# Shaping a minibinder against a Eubacteriales antitoxin

The target was an antitoxin from Eubacteriales.

Target sequence: MGYFDEKFHKREKKYRRNYEIDDSLYVRLEQLSTVYDATITDLVNASLEHLIESEKISLYKKADNDFSVTHTLLIRESNLAGLEELKAKYGVSIYKLVNIAIRNALDES

Starting minibinder: GSISRDQFVDLAIKKGISPEHKNLIQVVWIAHAQNPGLPFDKLVKAVQRQYEYDLKRAGKPNGKKMSKKEAEDFVREASRIYFDYMAAHQ

This is the structural model for those sequences.
């Protein structure tokens, strides 16, 4: 895959995944999607890519009044592979890694 | 100066914006604090889209949408509160 193909993600396969995402984080994703005119799927994939590159696994505890909701997202194959590598390396579940990635991206943006 | 997301929400509510529009206030904050230069018409559309998300979240996907005029009025009011604060705290 050439540099420009990876830059634009043109030929990468995507797979449907159901992730439980903390609602407080999902509301913030919705807000970003409206301001940047981007899809939630794009924001999540960008967040995952960032976590996989940085490996900044910042564990956190969900607020007592928060809850998680299942969302169906199209996830790039490279991000799925990277998540499995992080899970194997750090012993952190895919569910937690997805939410950490989103939280990191929202806090860093 | 600057103003945090939570501080701006509190300020906007103090200035008379309904607490039920918290998510819309946050959209305006994101635009001014994190994406300055976003055109007015795009911010109006962002507010309209966020209101639709809020309707779905409230279980009212077929509820009355926010009109363009209503969204413009909201953006003008919230933006004025934001920039008045920034001018007073520079």
């Amino acid at each position: 895959m050439g540099y420009f193909d990876e830059k634009f993600h043109k030929r990468e396969k995507k797979y449907r995944r159901n992730y439980e995402i903390d609602d407080s984080l999902y509301v913030r994703l919705e807000q970003l999607s409206t301001v940047y005119d981007a899809t939630i799927t794009d924001l999540v994939n960008a967040s995952l890519e960032h976590l996989i590159e940085s490996e900044k696994i910042s564990l956190y505890k969900k607020a007592d009044n928060d809850f998680s909701v299942t969302h169906t997202l199209l996830i790039r194959e490279s991000n799925l592979a990277g998540l499995e590598e992080l899970k194997a390396k750090y012993g952190v579940s895919i569910y937690k890694l997805v939410n950490i990635a989103i939280r990191n991206a929202l806090d860093e943006s | 100066g600057s103003i945090s997301r939570d501080q701006f929400v509190d300020l906007a509510i103090k200035k008379g914006i309904s607490p039920e529009h918290k998510n819309l206030i946050q959209v305006v904050w994101i635009a001014h604090a994190q994406n300055p230069g976003l055109p007015f018409d795009k911010l109006v559309k962002a507010v309209q889209r966020q209101y639709e998300y809020d309707l779905k979240r409230a279980g009212k996907p077929n509820g009355k949408k926010m009109s363009k005029k209503e969204a413009e009025d909201f953006v003008r009011e919230a933006s004025r509160i934001y920039f008045d604060y920034m001018a007073a705290h520079q």

All structures here were modeled, and every effect on binding is a prediction drawn from them rather than a measurement.

## The rim of the interface

The first variant combined p.Gln34Phe in binder helix 2 with p.Arg57Lys in helix 3. Gln34 had hydrogen-bonded to target Tyr36 and Ser109, while Arg57 had formed salt bridges with target Asp23 and Glu30 and leaned on target Val27. Predicted binding was greatly reduced. The binder could not be placed reliably, so no contacts explained the loss, and the starting design remained the incumbent.

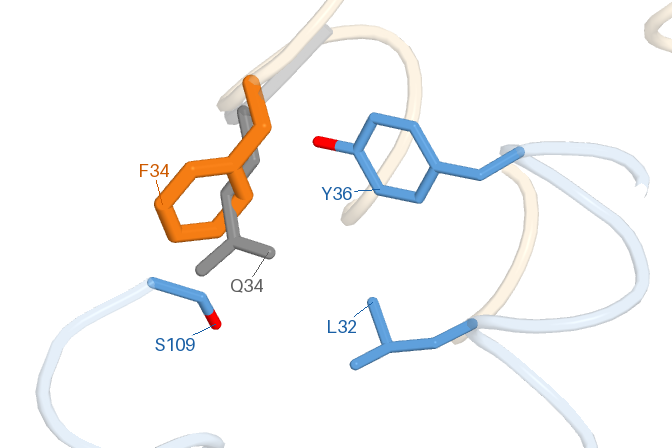
The p.Gln34Phe mutation overlaid on the earlier pose, with the old side chain gray, the new one orange, and target Leu32, Tyr36 and Ser109 blue. Throughout, dashed lines are the polar contacts of just the one model drawn; the description keeps to bonds found in a majority of the models.

Next came p.Asn23Tyr in helix 2 and p.Tyr53Val in helix 3. Asn23 had only grazed target Val27 and Gln31, whereas Tyr53 had lain against target Glu30 and Thr34 and hydrogen-bonded to Ser33. This variant scored above the starting design and became the incumbent. Tyr23 covered target Val27 and made a backbone hydrogen bond to Gln31, and Val53 still touched target Glu30. Binder Arg49 gained a salt bridge to target Asp37, and binder Gln50 a hydrogen bond to target Thr34. The new ring may have added buried surface, or the smaller valine may have let helix 3 settle differently.

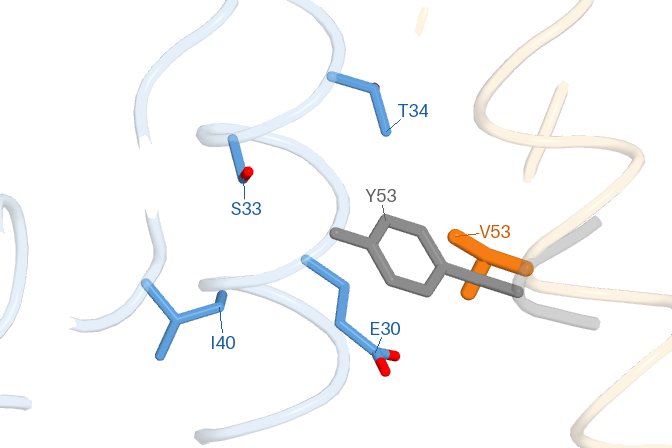
The p.Tyr53Val mutation beside target Glu30, Ser33, Thr34 and Ile40.

## Around target Thr34

The loop mutation p.Asn35Phe was paired with p.Gln50Thr in helix 3. Asn35 had rested on target Tyr36, and Gln50 had contacted target Gln31 and Thr34, hydrogen-bonding to the latter. The pair was computed to be strongly unfavorable. Phe35 lay against target Val35 instead, and Thr50 kept the hydrogen bond but lost the packing. Threonine was plausibly too short for this site, although the phenylalanine could also have contributed.

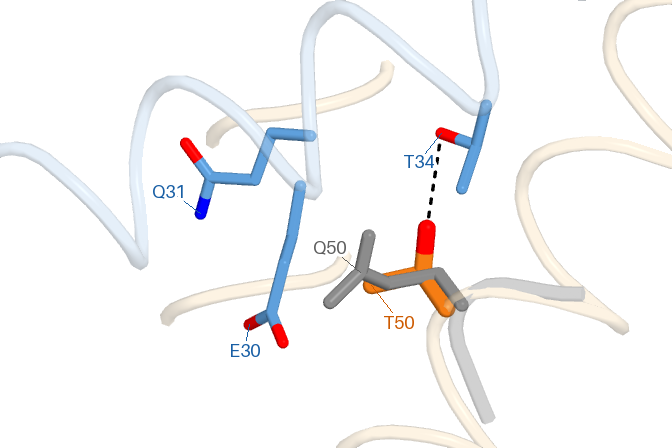
The p.Gln50Thr mutation facing target Glu30, Gln31 and Thr34.

On its own, p.Gln50Leu replaced the same glutamine over target Gln31 and Thr34. Predicted binding was reduced. Leu50 touched both residues but could not supply the hydrogen bond, and binder Arg49 lost its packing against target Thr34 and Asp37. Leucine's forked end may have fitted awkwardly while offering no new contact in return.

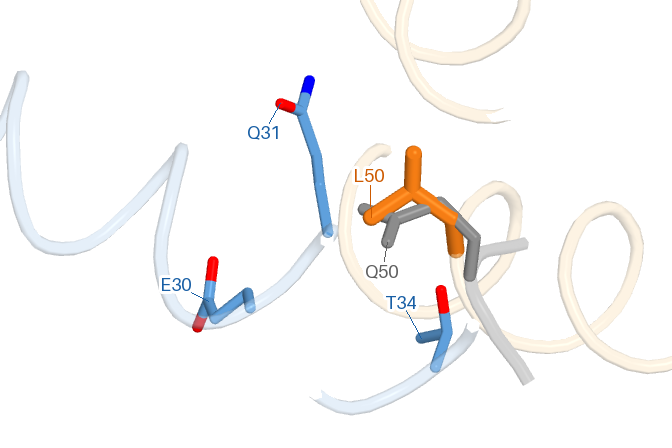
Target Glu30, Gln31 and Thr34 around the binder's p.Gln50Leu mutation.

One position earlier, p.Arg49Tyr changed an arginine that had lain against target Thr34 and Asp37, hydrogen-bonding to the backbone of the first and forming a salt bridge with the second. The variant scored far below the incumbent. Tyr49 retained only the packing on target Thr34, and binder Ile30 and Gln50 also lost contacts. A neutral ring cannot pair with a negative charge, which probably accounted for part of the loss.

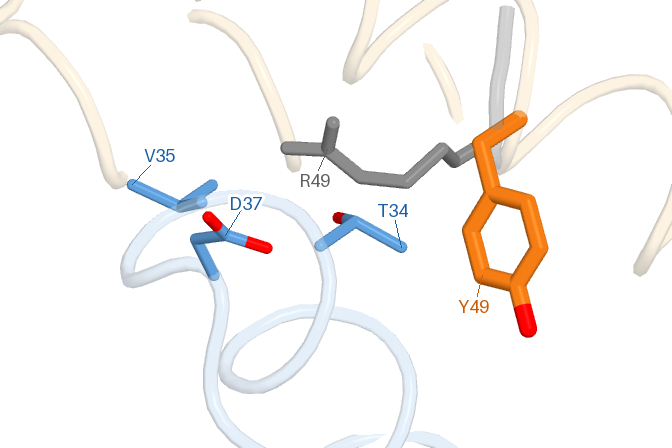
The p.Arg49Tyr mutation near target Thr34, Val35 and Asp37.

Another variant joined p.Arg49Tyr to p.Gln34Val and p.Ala46Leu. In the incumbent, Arg49 engaged target Thr34 and Asp37, Gln34 only brushed target Leu32, Tyr36 and Ser109, and Ala46 in helix 3 sat against target Thr34. The combination was predicted to be very harmful, and modeling gave no dependable arrangement of the complex. Since p.Arg49Tyr had been costly alone, the result said little about its companions.

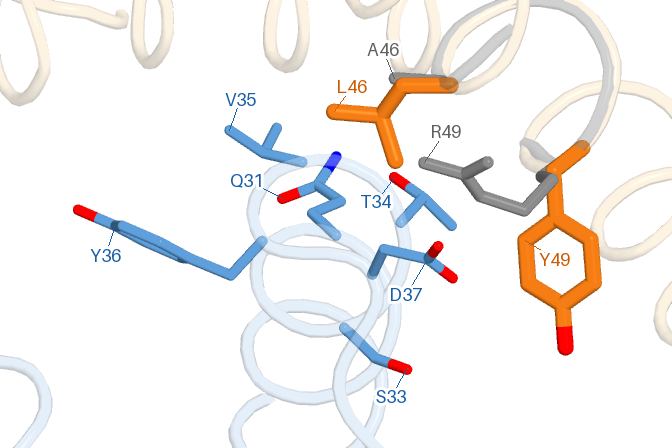
The p.Arg49Tyr and p.Ala46Leu mutations overlaid on the earlier pose, with target Gln31 and Ser33 through Asp37.

With p.Gln50Met, the glutamine touching target Gln31 and Thr34 gave way to a flexible, largely nonpolar side chain. Predicted binding was improved, making this the incumbent. Met50 gave up the hydrogen bond but spanned target Glu30, Gln31 and Thr34. Binder Arg5 and Gln34 gained packing on target Arg28 and Ser109, respectively, while binder Arg49 lost its packing on target Asp37. The contrast with leucine suggested that reach and an unbranched shape mattered more than hydrophobicity alone.

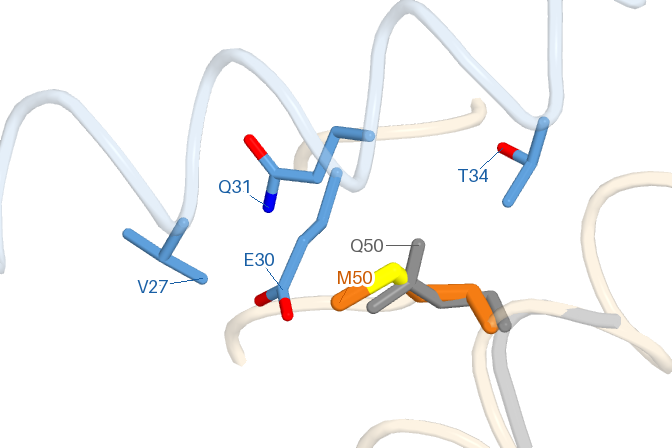
The p.Gln50Met mutation with target Val27, Glu30, Gln31 and Thr34.

## Binder helix 2 and the adjoining loop

The mutation p.Gln34Met altered a residue that by then lay against target Ser109 and hydrogen-bonded to its backbone. Predicted binding was essentially unchanged, and the incumbent kept its glutamine. Met34 still touched target Ser109 and made a backbone hydrogen bond to target Tyr36, while binder Arg5 lost its packing on target Arg28. These gains and losses may have roughly canceled.

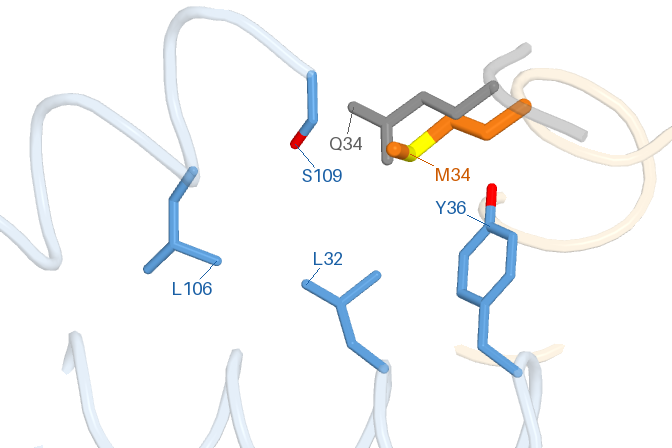
The p.Gln34Met mutation among target Leu32, Tyr36, Leu106 and Ser109.

The same exchange two turns earlier, p.Gln26Met, replaced a glutamine hydrogen-bonded to target Gln31. It was computed to be unfavorable. Met26 packed against that residue without the bond, suggesting that the target's amide was better served by a polar partner here. One substitution had thus given three different outcomes at three sites.

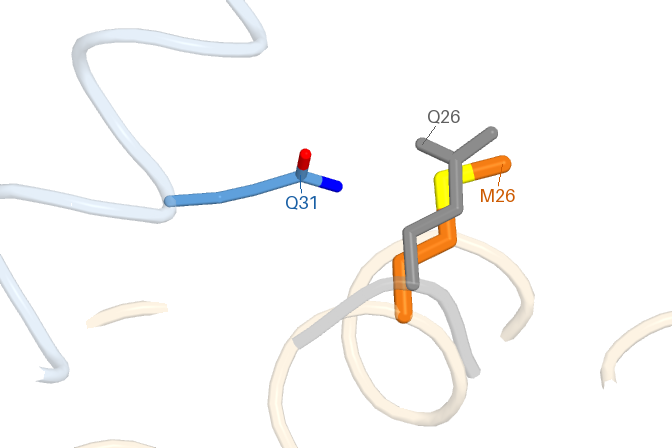
The p.Gln26Met mutation opposite target Gln31.

Three mutations then arrived together: p.Asn35Ala, p.Arg49Lys and p.Phe83Leu. Asn35 had touched target Tyr36, Arg49 had contacted target Thr34 and bonded to its backbone, and Phe83 in helix 4 had made no lasting contact with the target. The trio was predicted to be helpful and was carried forward. Ala35 stayed on target Tyr36, and Leu83 likewise found no steady partner. Lys49 kept the packing on target Thr34 but traded the hydrogen bond for a salt bridge with target Asp37. That charge pair was a plausible source of the gain, though none of the three was tested alone.

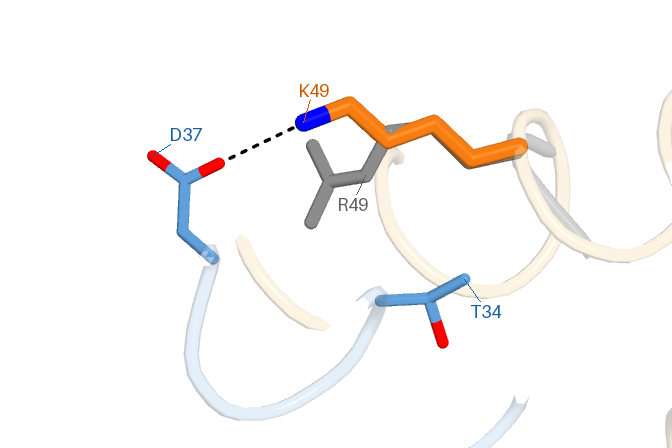
Target Thr34 and Asp37 beside the binder's p.Arg49Lys mutation.

## Around target Val27 and Glu30

The following variant carried p.Tyr23Ile, p.Met50Ser and p.Arg57Lys. Tyr23 had engaged target Val27 and Gln31, Met50 had covered target Glu30, Gln31 and Thr34, and Arg57 had paired with target Asp23 and Glu30. It scored far below the incumbent. No trustworthy pose emerged, so it could only be inferred that shortening three contacting side chains removed too much of the interface.

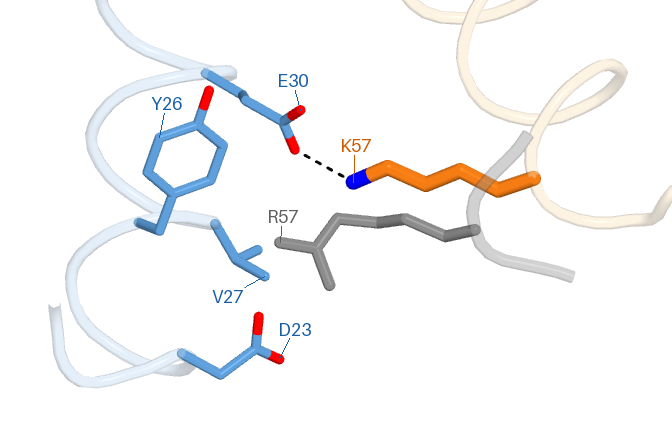
The p.Arg57Lys mutation with target Asp23, Tyr26, Val27 and Glu30.

The mutations p.Arg5Leu, p.Gln34Lys and p.Val53Ala fell in binder helices 1, 2 and 3. Arg5 had lain against target Arg28 despite their like charges, Gln34 had bonded to target Ser109, and Val53 had touched target Glu30. Together they reduced predicted binding. Leu5 had no stable partner, Lys34 merely skimmed target Tyr36 and Ser109, and Ala53 hardly reached target Glu30. Any relief from charge repulsion was apparently outweighed by the lost contacts.

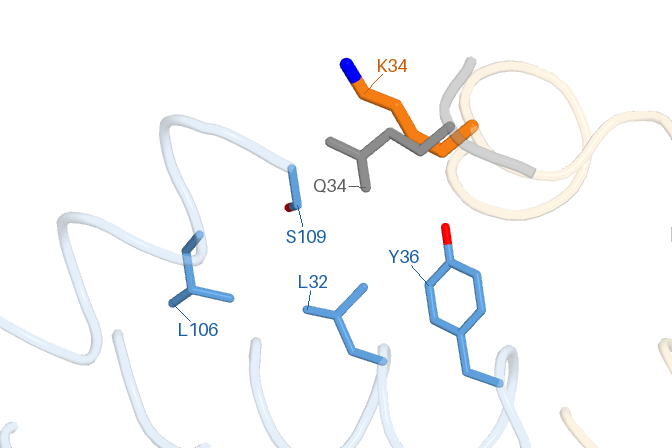
The p.Gln34Lys mutation near target Leu32, Tyr36, Leu106 and Ser109.

A single mutation, p.Met50Asn, exchanged the methionine lying across target Glu30, Gln31 and Thr34 for an amide. It was computed to be highly unfavorable. Asn50 touched and hydrogen-bonded to target Thr34 alone, and binder Val53 lost its contact with target Glu30. A hydrogen bond seemed a poor substitute for reaching across the target helix.

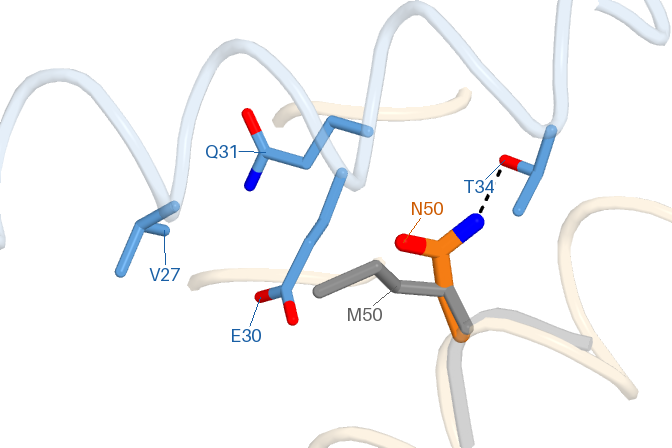
Target Val27, Glu30, Gln31 and Thr34 facing the binder's p.Met50Asn mutation.

Two neighbors changed with p.Lys49Asp and p.Met50Thr. Lys49 had touched target Thr34 and paired with target Asp37, while Met50 had spanned target Glu30, Gln31 and Thr34. Predicted binding was sharply reduced. Asp49 only packed against target Thr34, Thr50 only hydrogen-bonded to it, and binder Tyr23 and Arg57 lost contacts too. An acid placed near target Asp37 and a short residue at binder position 50 were both likely liabilities, but their shares could not be separated.

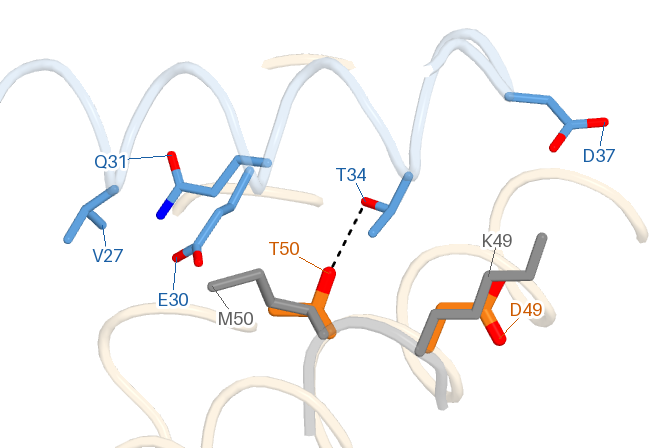
The p.Met50Thr and p.Lys49Asp mutations with target Val27, Glu30, Gln31, Thr34 and Asp37.

In the next variant, p.Tyr23Ser accompanied p.Arg57His. Both old residues had rested on target Val27, with Tyr23 also bonding to target Gln31 and Arg57 bridging target Asp23 and Glu30. The pair was predicted to be severely harmful. Ser23 scarcely met target Gln31, and His57 offered a hydrogen bond to target Glu30 in place of the salt bridges. Histidine, shorter and mostly uncharged at neutral pH, probably matched the acids poorly, and losing the tyrosine ring may have added to the cost.

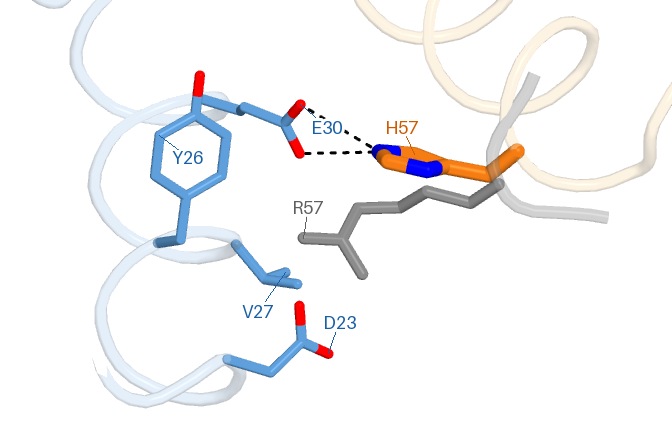
The p.Arg57His mutation beside target Asp23, Tyr26, Val27 and Glu30.

The mutation p.Arg57Ala changed only the arginine that contacted target Asp23, Val27 and Glu30. This variant scored far below the incumbent. Ala57 made no persistent contact, and binder Arg5 lost its packing on target Arg28. With position 57 isolated, the arginine's importance was clearer, most likely because its long, charged side chain could serve both acids while covering the valine between them.

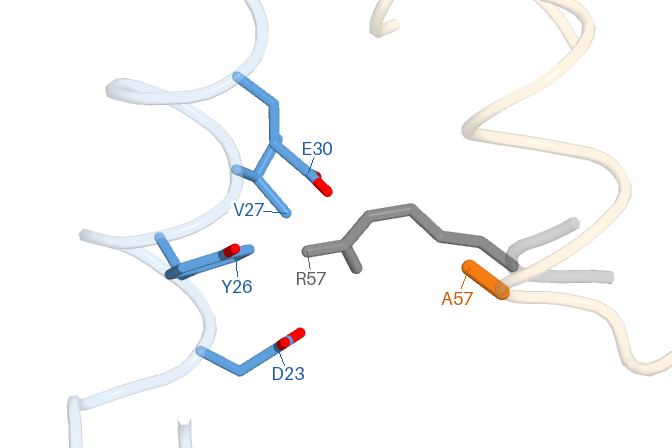
Target Asp23, Tyr26, Val27 and Glu30 around the binder's p.Arg57Ala mutation.

## The two ends of binder helix 2

One variant combined p.Gln34Asp, p.Ala35Arg and, in helix 3, p.Ala46Gly. Gln34 had bonded to target Ser109, Ala35 had touched target Tyr36, and Ala46 had nestled against target Thr34 and Val35. The set was computed to be unfavorable. Arg35 packed against target Val35 and Tyr36 and bonded to the valine's backbone, but Asp34 and Gly46 made only glancing contact, and binder Lys49 lost its salt bridge. Those losses, perhaps with glycine's tendency to loosen a helix, seemed to outweigh the arginine's new contacts.

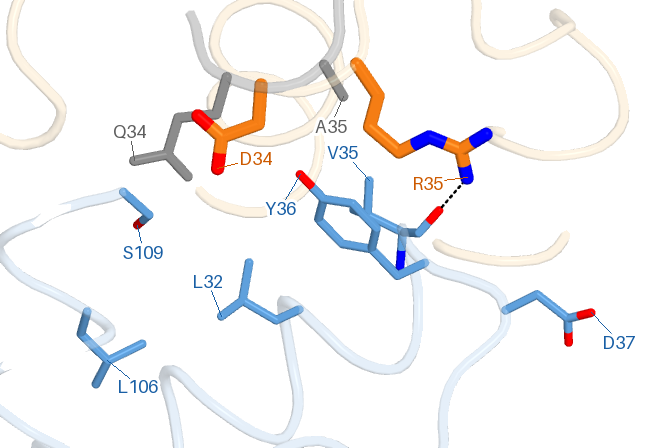
The p.Gln34Asp and p.Ala35Arg mutations among target Leu32, Val35, Tyr36, Asp37, Leu106 and Ser109.

At the helix's other end, p.Tyr23Trp enlarged the residue that covered target Val27 and made a backbone hydrogen bond to target Gln31. Predicted binding was reduced, so the tyrosine stayed. Trp23 kept both interactions, and the contacts did not explain the difference.

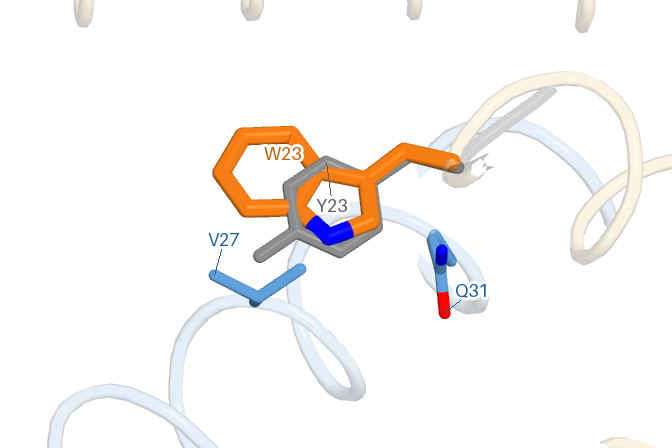
The p.Tyr23Trp mutation next to target Val27 and Gln31.

## The interface as a whole

The best design carried p.Asn23Tyr, p.Asn35Ala, p.Arg49Lys, p.Gln50Met, p.Tyr53Val and p.Phe83Leu. It scored far above the starting design, and its interface was modeled with confidence.

Final sequence: GSISRDQFVDLAIKKGISPEHKYLIQVVWIAHAQAPGLPFDKLVKAVQKMYEVDLKRAGKPNGKKMSKKEAEDFVREASRIYLDYMAAHQ

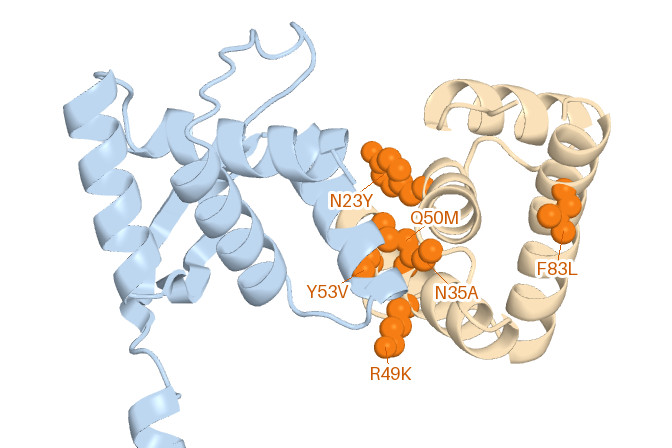
The final complex, with the target pale blue, the binder pale orange, and side chains that differ from the start as orange spheres.

The predictions favored a binder that packed along the target helix from Val27 to Val35 and met the acids at either end with positive charge. The clearest preferences were arginine at binder position 57 for target Asp23 and Glu30, a long, unbranched methionine at 50 across target Glu30, Gln31 and Thr34, and lysine or arginine at 49 near target Asp37. In helix 2, they favored a hydrogen-bonding glutamine at 26 for target Gln31 and tyrosine at 23 over target Val27.

Binder Val27 and Ile30 supplied nonpolar packing but were never varied, and the compact binder residues Ala35, Ala46 and Val53 were supported only by combined mutations. Binder position 34 accepted glutamine or methionine. The predictions argued against short or branched residues at 50, tyrosine or an acid at 49, methionine at 26, tryptophan at 23, and giving up the arginine at 57.